Side chains at the interface of a minibinder and a chitin-binding domain protein

The target is a chitin-binding type-3 domain-containing protein, and the sequence used here may cover only one domain of it. Its binding site is mostly helical and mixes hydrophobic side chains with polar and charged ones.

Target sequence: MNRKEFVAQQMNRAFQLMADGLNLRESQAMEIADLYEGWATGKAYATGKIVKYGVNADGETQLYTVLQDHTSQENWTPDTAPSLYKKVGFTDSGLPIWTQPLGASDAYNTGDKVSHKGKEWLSTVDGNVWEPGVYGWEAE

Starting minibinder, 68 residues: QSEEEYAPARVYFNPETGKQALHIVFPSKEELESSDEHKDDIKKLKGLGLDVTVEFEDEDEEEEEEEQ

Co-folded model of the target and the binder:
Amino acid sequence: MNRKEFVAQQMNRAFQLMADGLNLRESQAMEIADLYEGWATGKAYATGKIVKYGVNADGETQLYTVLQDHTSQENWTPDTAPSLYKKVGFTDSGLPIWTQPLGASDAYNTGDKVSHKGKEWLSTVDGNVWEPGVYGWEAE
Amino acid sequence: QSEEEYAPARVYFNPETGKQALHIVFPSKEELESSDEHKDDIKKLKGLGLDVTVEFEDEDEEEEEEEQ
Repeated sequence: MNRKEFVAQQMNRAFQLMADGLNLRESQAMEIADLYEGWATGKAYATGKIVKYGVNADGETQLYTVLQDHTSQENWTPDTAPSLYKKVGFTDSGLPIWTQPLGASDAYNTGDKVSHKGKEWLSTVDGNVWEPGVYGWEAE
Repeated sequence: QSEEEYAPARVYFNPETGKQALHIVFPSKEELESSDEHKDDIKKLKGLGLDVTVEFEDEDEEEEEEEQ
């Protein structure tokens, strides 16, 4: 391994350790998703560890939070093992957590359901860029 | 030999600003400037509103002292 590759590995590891040490909301963590450690098999993961694995529907890196201490296995990936991993940006029951849309391309639409501040909400409008409880959402 | 070691990134709370703070040390300014990925990573971290301090292990003052 040459010096340039060694330095890059050390800096990548340093950024991973910073990401693990930050106290962030899920939306903030997703903004820096690429800094988190990539999921790999044969790794001992502790409860609360965040790993990156796969991409979301928008093509952005997806994060998962480890739900219990375990050693990872090839056939139990974060997207197939809900007892071991929680998808960041979703509740335990799989309801997406509301995030502030950037604009029309990621706005919510009538019938979309989200969780926000411990409540479940149903969008009543298309192009919904508003926070649940402000406009365009019905509490459920 | 220098006692300077490559220090890892450190996360702490800055009570003066009320924000999480990061201290990142690169071996040299060239190592940072040649890496679009790391420059982008630092920009993202600053965009979260974190206090980010970047330092370099190589210093002109240290080089001059060693040449005397």

All the structures described here are computer models of binder and target together, and every binding outcome is predicted from them rather than measured.

In the starting model, the binder's first two strands lie against target M11, F15, M18 and L22. Its second helix meets target R3 and V7, and its third helix runs past target F15, I32 and L35. Each mutant is compared with the parent, meaning the best design so far, and a substitution is carried forward only when its mutant becomes the new parent.

The first mutant, D41->Y in the binder's third helix, is predicted to bind more tightly. The aspartate rests against target F15 and L35. Tyrosine keeps both contacts and also reaches target D34, although binder V11 loses touch with target L22. An aromatic ring probably suits these hydrophobic neighbors better than a carboxylate does, and it removes a negative charge near an acidic target residue. This mutant becomes the parent.

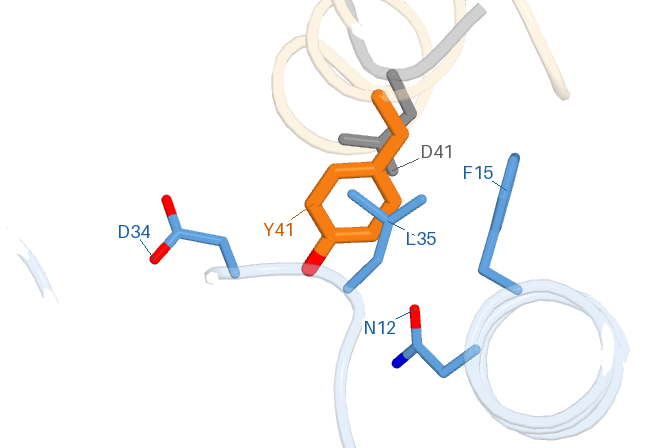
D41->Y, with the old side chain in gray, the new one in orange, and target N12, F15, D34 and L35 in blue. The close-ups each come from a single predicted structure, whose polar contacts are dashed; the text goes by what most predictions agree on, which may be fewer bonds.

Together, A7->P and E31->D are computed to be favorable. Binder position 7 lies in a loop and has no lasting contact with the target as either residue. In the second helix, binder D31 touches target V7 as the glutamate does, and forms a salt bridge with target R3, a pairing present in the starting model but absent from the parent. The shorter acid may hold that bridge better, or proline may stiffen the loop, but their effects cannot be separated. Both are carried forward.

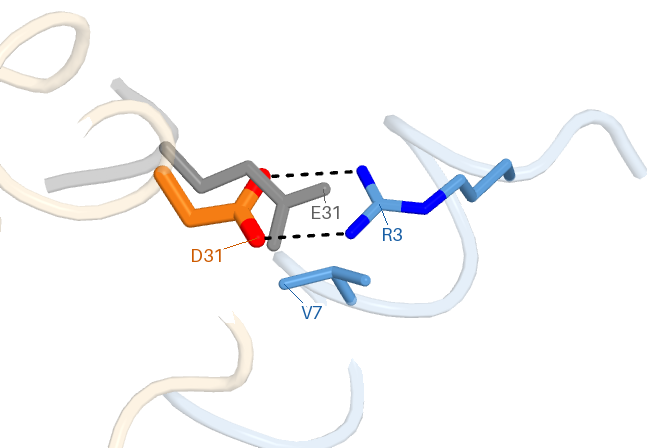
E31->D beside target R3 and V7.

The loop substitution L50->V is predicted to be harmful. Valine still touches target L22, but contacts disappear elsewhere: binder L22 with target L22, binder L48 with target L24, and the salt bridge from binder K44 to target D34. The shorter side chain may make the neighboring parts of the binder sit differently. The parent keeps its leucine.

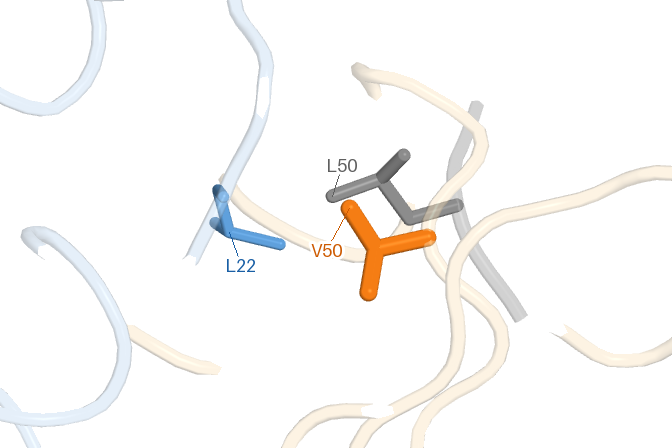
L50->V beside target L22.

With L22->K in the binder's second strand, predicted binding is far weaker. The leucine lies against target M18 and L22, whereas the lysine mutant cannot be placed reliably on the target. A likely reason is the cost of stripping water from a charged group to fit it among hydrophobic side chains.

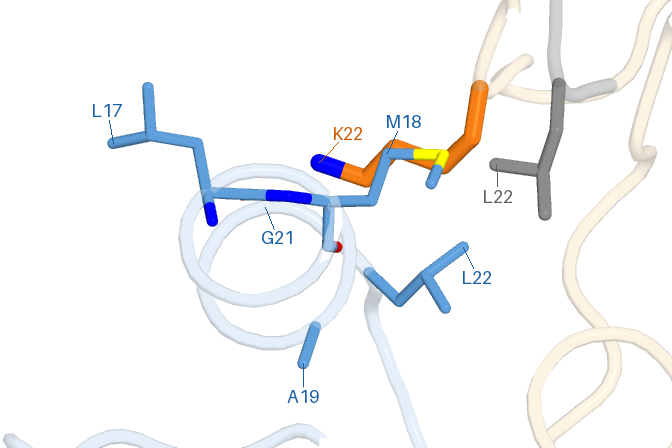
L22->K laid onto the parent's pose, with target L17, M18, A19, G21 and L22.

Y6->F, in the first helix, is predicted to be harmless but brings no gain. Neither ring makes a consistent contact with the target in these models, so the lost hydroxyl seems to matter little. The parent is unchanged.

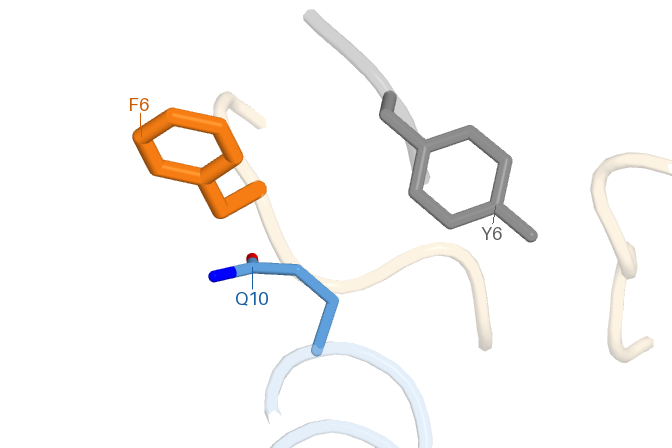
Y6->F near target Q10, with the parent laid onto the mutant's pose.

G47->N leaves predicted binding about the same. Although this position is in the third helix, neither glycine nor asparagine engages the target, and the substitution is not kept.

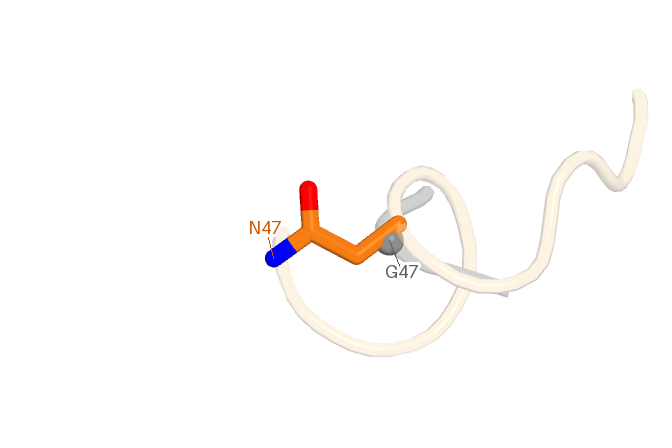
G47->N, with no target residue close enough to be drawn.

L45->K, in the same helix, is strongly disfavored by the calculation. The leucine nestles among target F15, I32 and L35, and with lysine the model finds no dependable arrangement of the complex. This hydrophobic patch presumably offers nothing to compensate a buried positive charge.

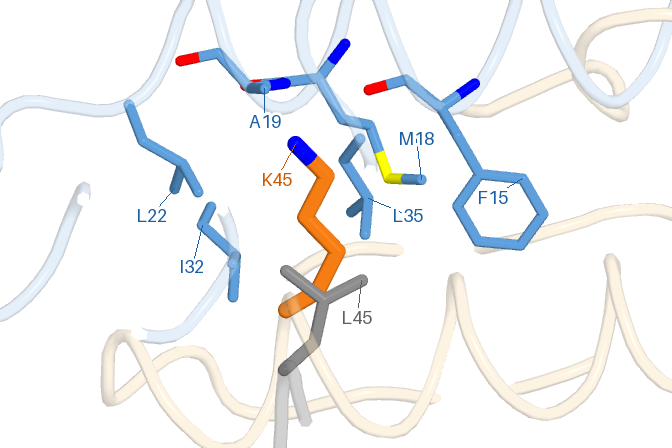
L45->K laid onto the parent's pose, with target residues including F15, I32 and L35.

The pair Y6->F and H23->L is computed to be neutral. Binder position 6 and position 23, in the second strand, lack steady target contacts both before and after. Side chains alternate sides along a strand, so position 23 probably points away while its neighbors, binder L22 and I24, face the target. Neither substitution is retained.

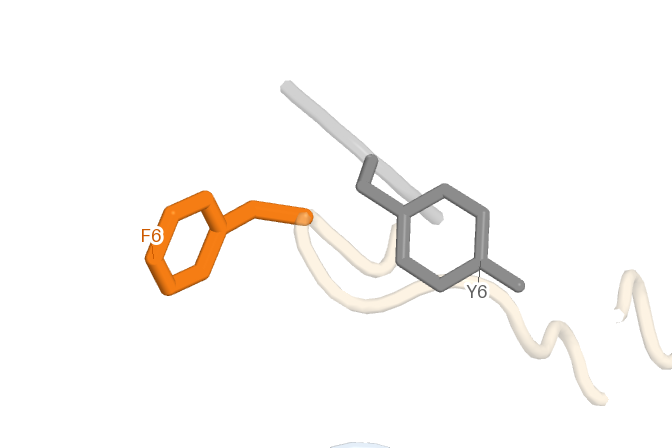
Y6->F, with the parent laid onto the mutant's pose and no target residue near enough to be drawn.

A9->G, in the first strand, is predicted to be helpful. Alanine sits against target A14 and M18, while glycine only grazes them, so the contacts do not explain the gain. Removing the methyl group might let the surrounding side chains settle more comfortably, but that is conjecture. The new parent carries G9 along with P7, D31 and Y41.

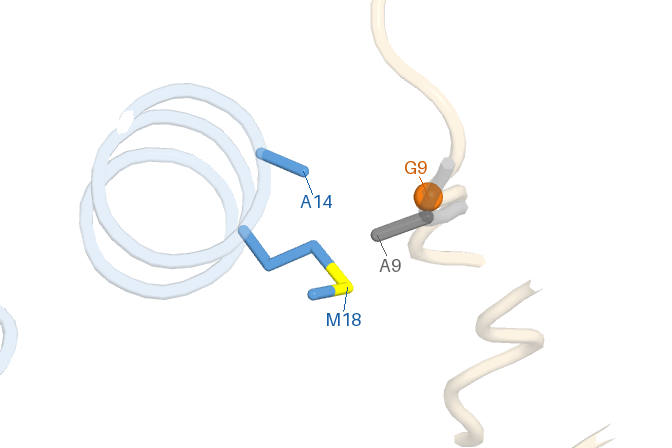
A9->G beside target A14 and M18.

The mutant L48->H is predicted to bind far more weakly. From the third helix, the leucine touches target L24, Q28, E31 and I32, but the histidine mutant has no trustworthy bound model. Some of those neighbors are polar, yet leucine probably uses their hydrocarbon portions, and a flat, polar imidazole may be a poor replacement.

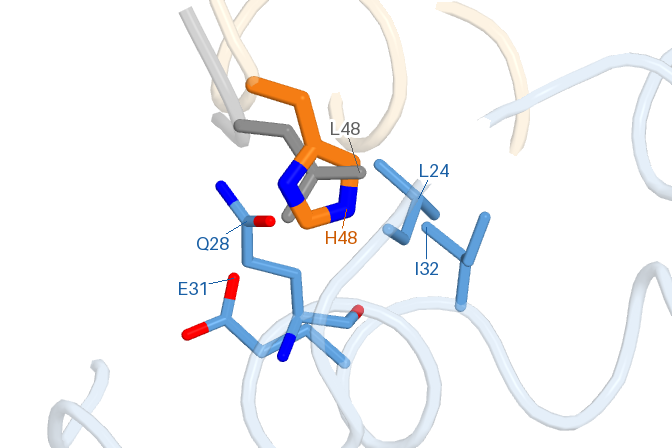
L48->H among target L24, Q28, E31 and I32.

Combining Y6->F with L22->A is computed to be highly unfavorable. In the parent, binder Y6 just brushes target Q10 and binder L22 rests on target M18. The mutant cannot be positioned with confidence. Because Y6->F alone is neutral in an earlier parent, suspicion falls on the alanine, which may be too short to cover the methionine, although L22->A is not tested by itself.

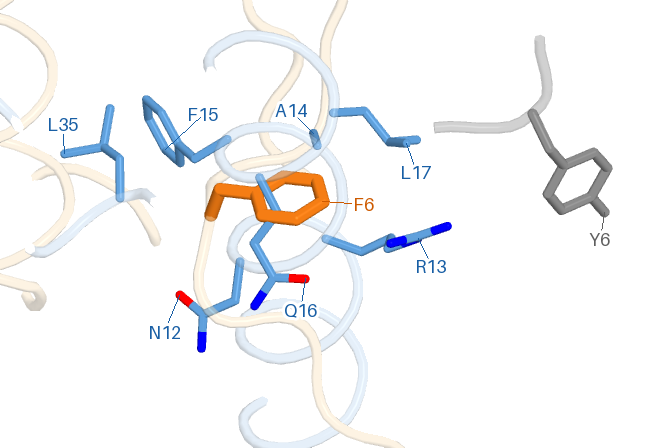
Y6->F, with the mutant laid onto the parent's pose and target N12 through L17 and L35 drawn.

L45->E is predicted to be very harmful. In place of the leucine's contacts with target F15, I32 and L35, there is again no well-defined complex. Since charges of both signs fare badly here, the likely problem is burying any charge in this patch.

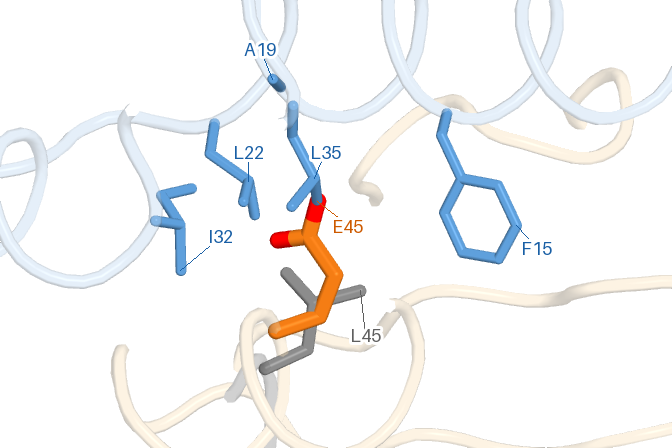
L45->E laid onto the parent's pose, with target F15, A19, L22, I32 and L35.

Predicted binding is essentially unchanged by L48->I. Isoleucine keeps the contacts with target L24, Q28, E31 and I32, and a backbone hydrogen bond to target Q28 appears without evident benefit. Set beside the histidine result, this suggests that aliphatic character matters more than the exact branching. Leucine stays in the parent.

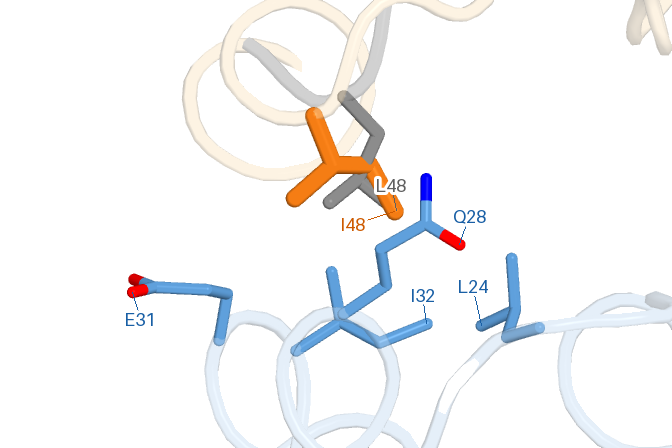
L48->I among target L24, Q28, E31 and I32.

L45->F is neither favored nor disfavored by the calculation. Like leucine, the ring lies on target F15, I32 and L35. Around it, binder V11 gains contact with target G21, binder Y41 reaches target I32, and binder L48 makes a backbone hydrogen bond to target Q28. In exchange, binder L48 loses target I32 and binder K44 loses its salt bridge to target D34. The patch appears to accept a larger hydrophobic residue, with gains and losses that roughly cancel, and the parent stands.

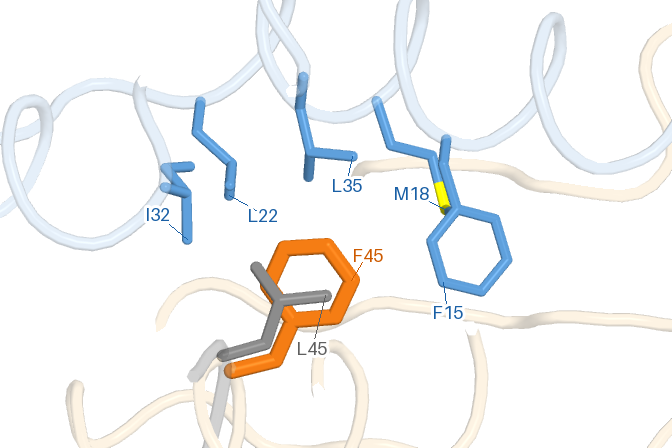
L45->F among target F15, M18, L22, I32 and L35.

Made alone in the current parent, Y6->F is again predicted to be harmless. Tyrosine only skims target Q10, whereas phenylalanine settles against target F6 and Q10. Added contact in a model need not mean stronger predicted binding, and the substitution is not adopted.

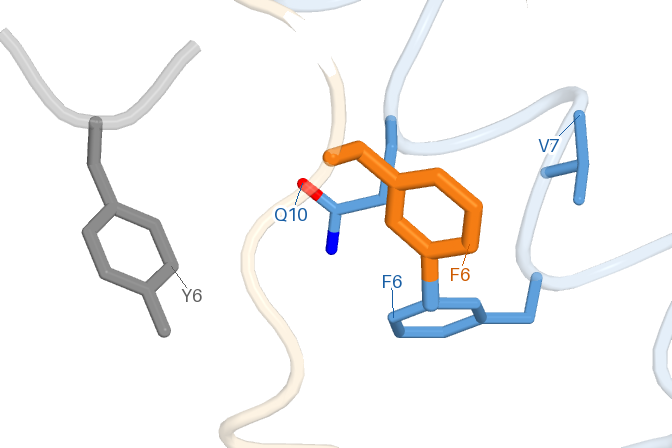
Y6->F near target F6, V7 and Q10, with the parent laid onto the mutant's pose.

Y6->F together with D36->E makes little difference to computed binding. This time the phenylalanine has no steady hold on the target, which suggests that its contacts in the previous mutant are marginal. At binder position 36, in the third helix, neither acid engages the target. Both substitutions are left behind.

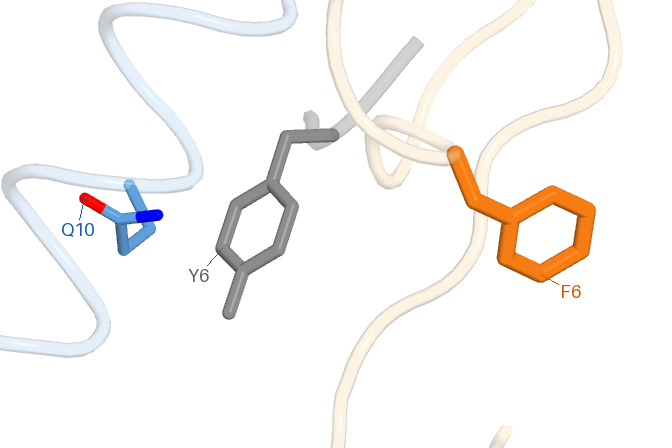
Y6->F near target Q10.

S34->D, in the second helix, is computed to be neutral. Serine has no regular partner on the target, while the new aspartate forms a salt bridge with target K4. Such a bridge may gain little because both charges are already well served by water. The parent keeps its serine.

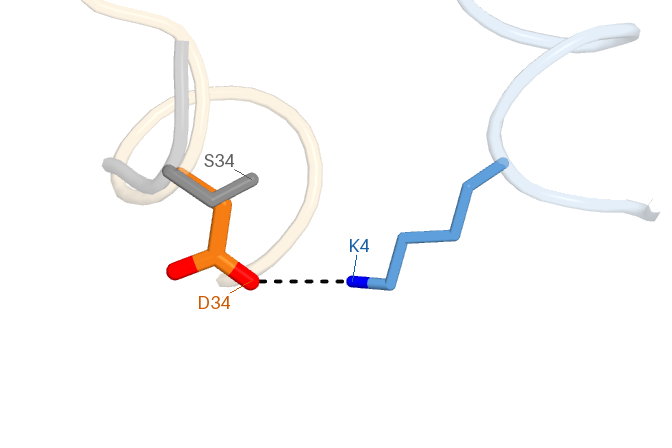
S34->D beside target K4.

The best design overall carries A7->P, A9->G, E31->D and D41->Y. It is predicted to bind far more tightly than the starting design, and its interface is modeled with confidence.

Final sequence: QSEEEYPPGRVYFNPETGKQALHIVFPSKEDLESSDEHKDYIKKLKGLGLDVTVEFEDEDEEEEEEEQ

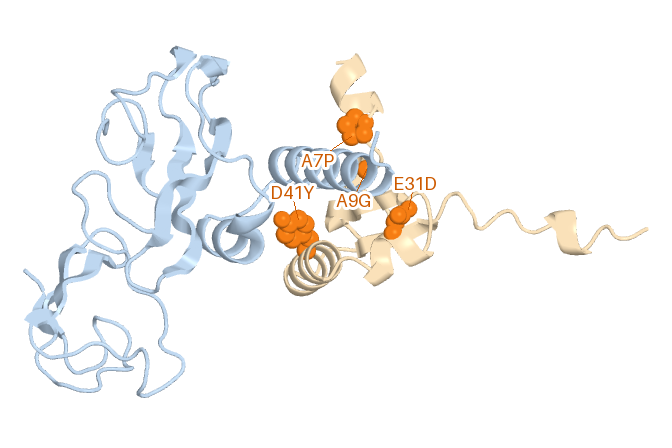
The whole final complex, with the target in pale blue, the binder in pale orange, and the side chains that differ from the start as orange spheres.

For this target, the predictions favor a binder that covers the hydrophobic surface formed by target M11, F15, M18, L22, I32 and L35. Binder V11, L22, I24 and F26 do so from the strands, Y41, I42, L45 and L48 from the third helix, and L50 from the loop that follows. On the binder, tyrosine is preferred to aspartate at 41, position 45 takes leucine or phenylalanine, and position 48 takes leucine or isoleucine. Leucine is the best residue tried at 22 and 50, and glycine is preferred to alanine at 9.

Polar contacts border this core. Binder D31, favored in combination with P7, pairs with target R3, and binder K44 pairs with target D34. Binder H38 hydrogen bonds to target N12, and binder Q20 to the backbone of target N23. The substitutions tried at binder positions 6, 23, 34, 36 and 47 offer no predicted gain. The calculations argue against shortening binder L50 and probably binder L22, and they argue strongly against lysine at 22, either charge at 45, or histidine at 48.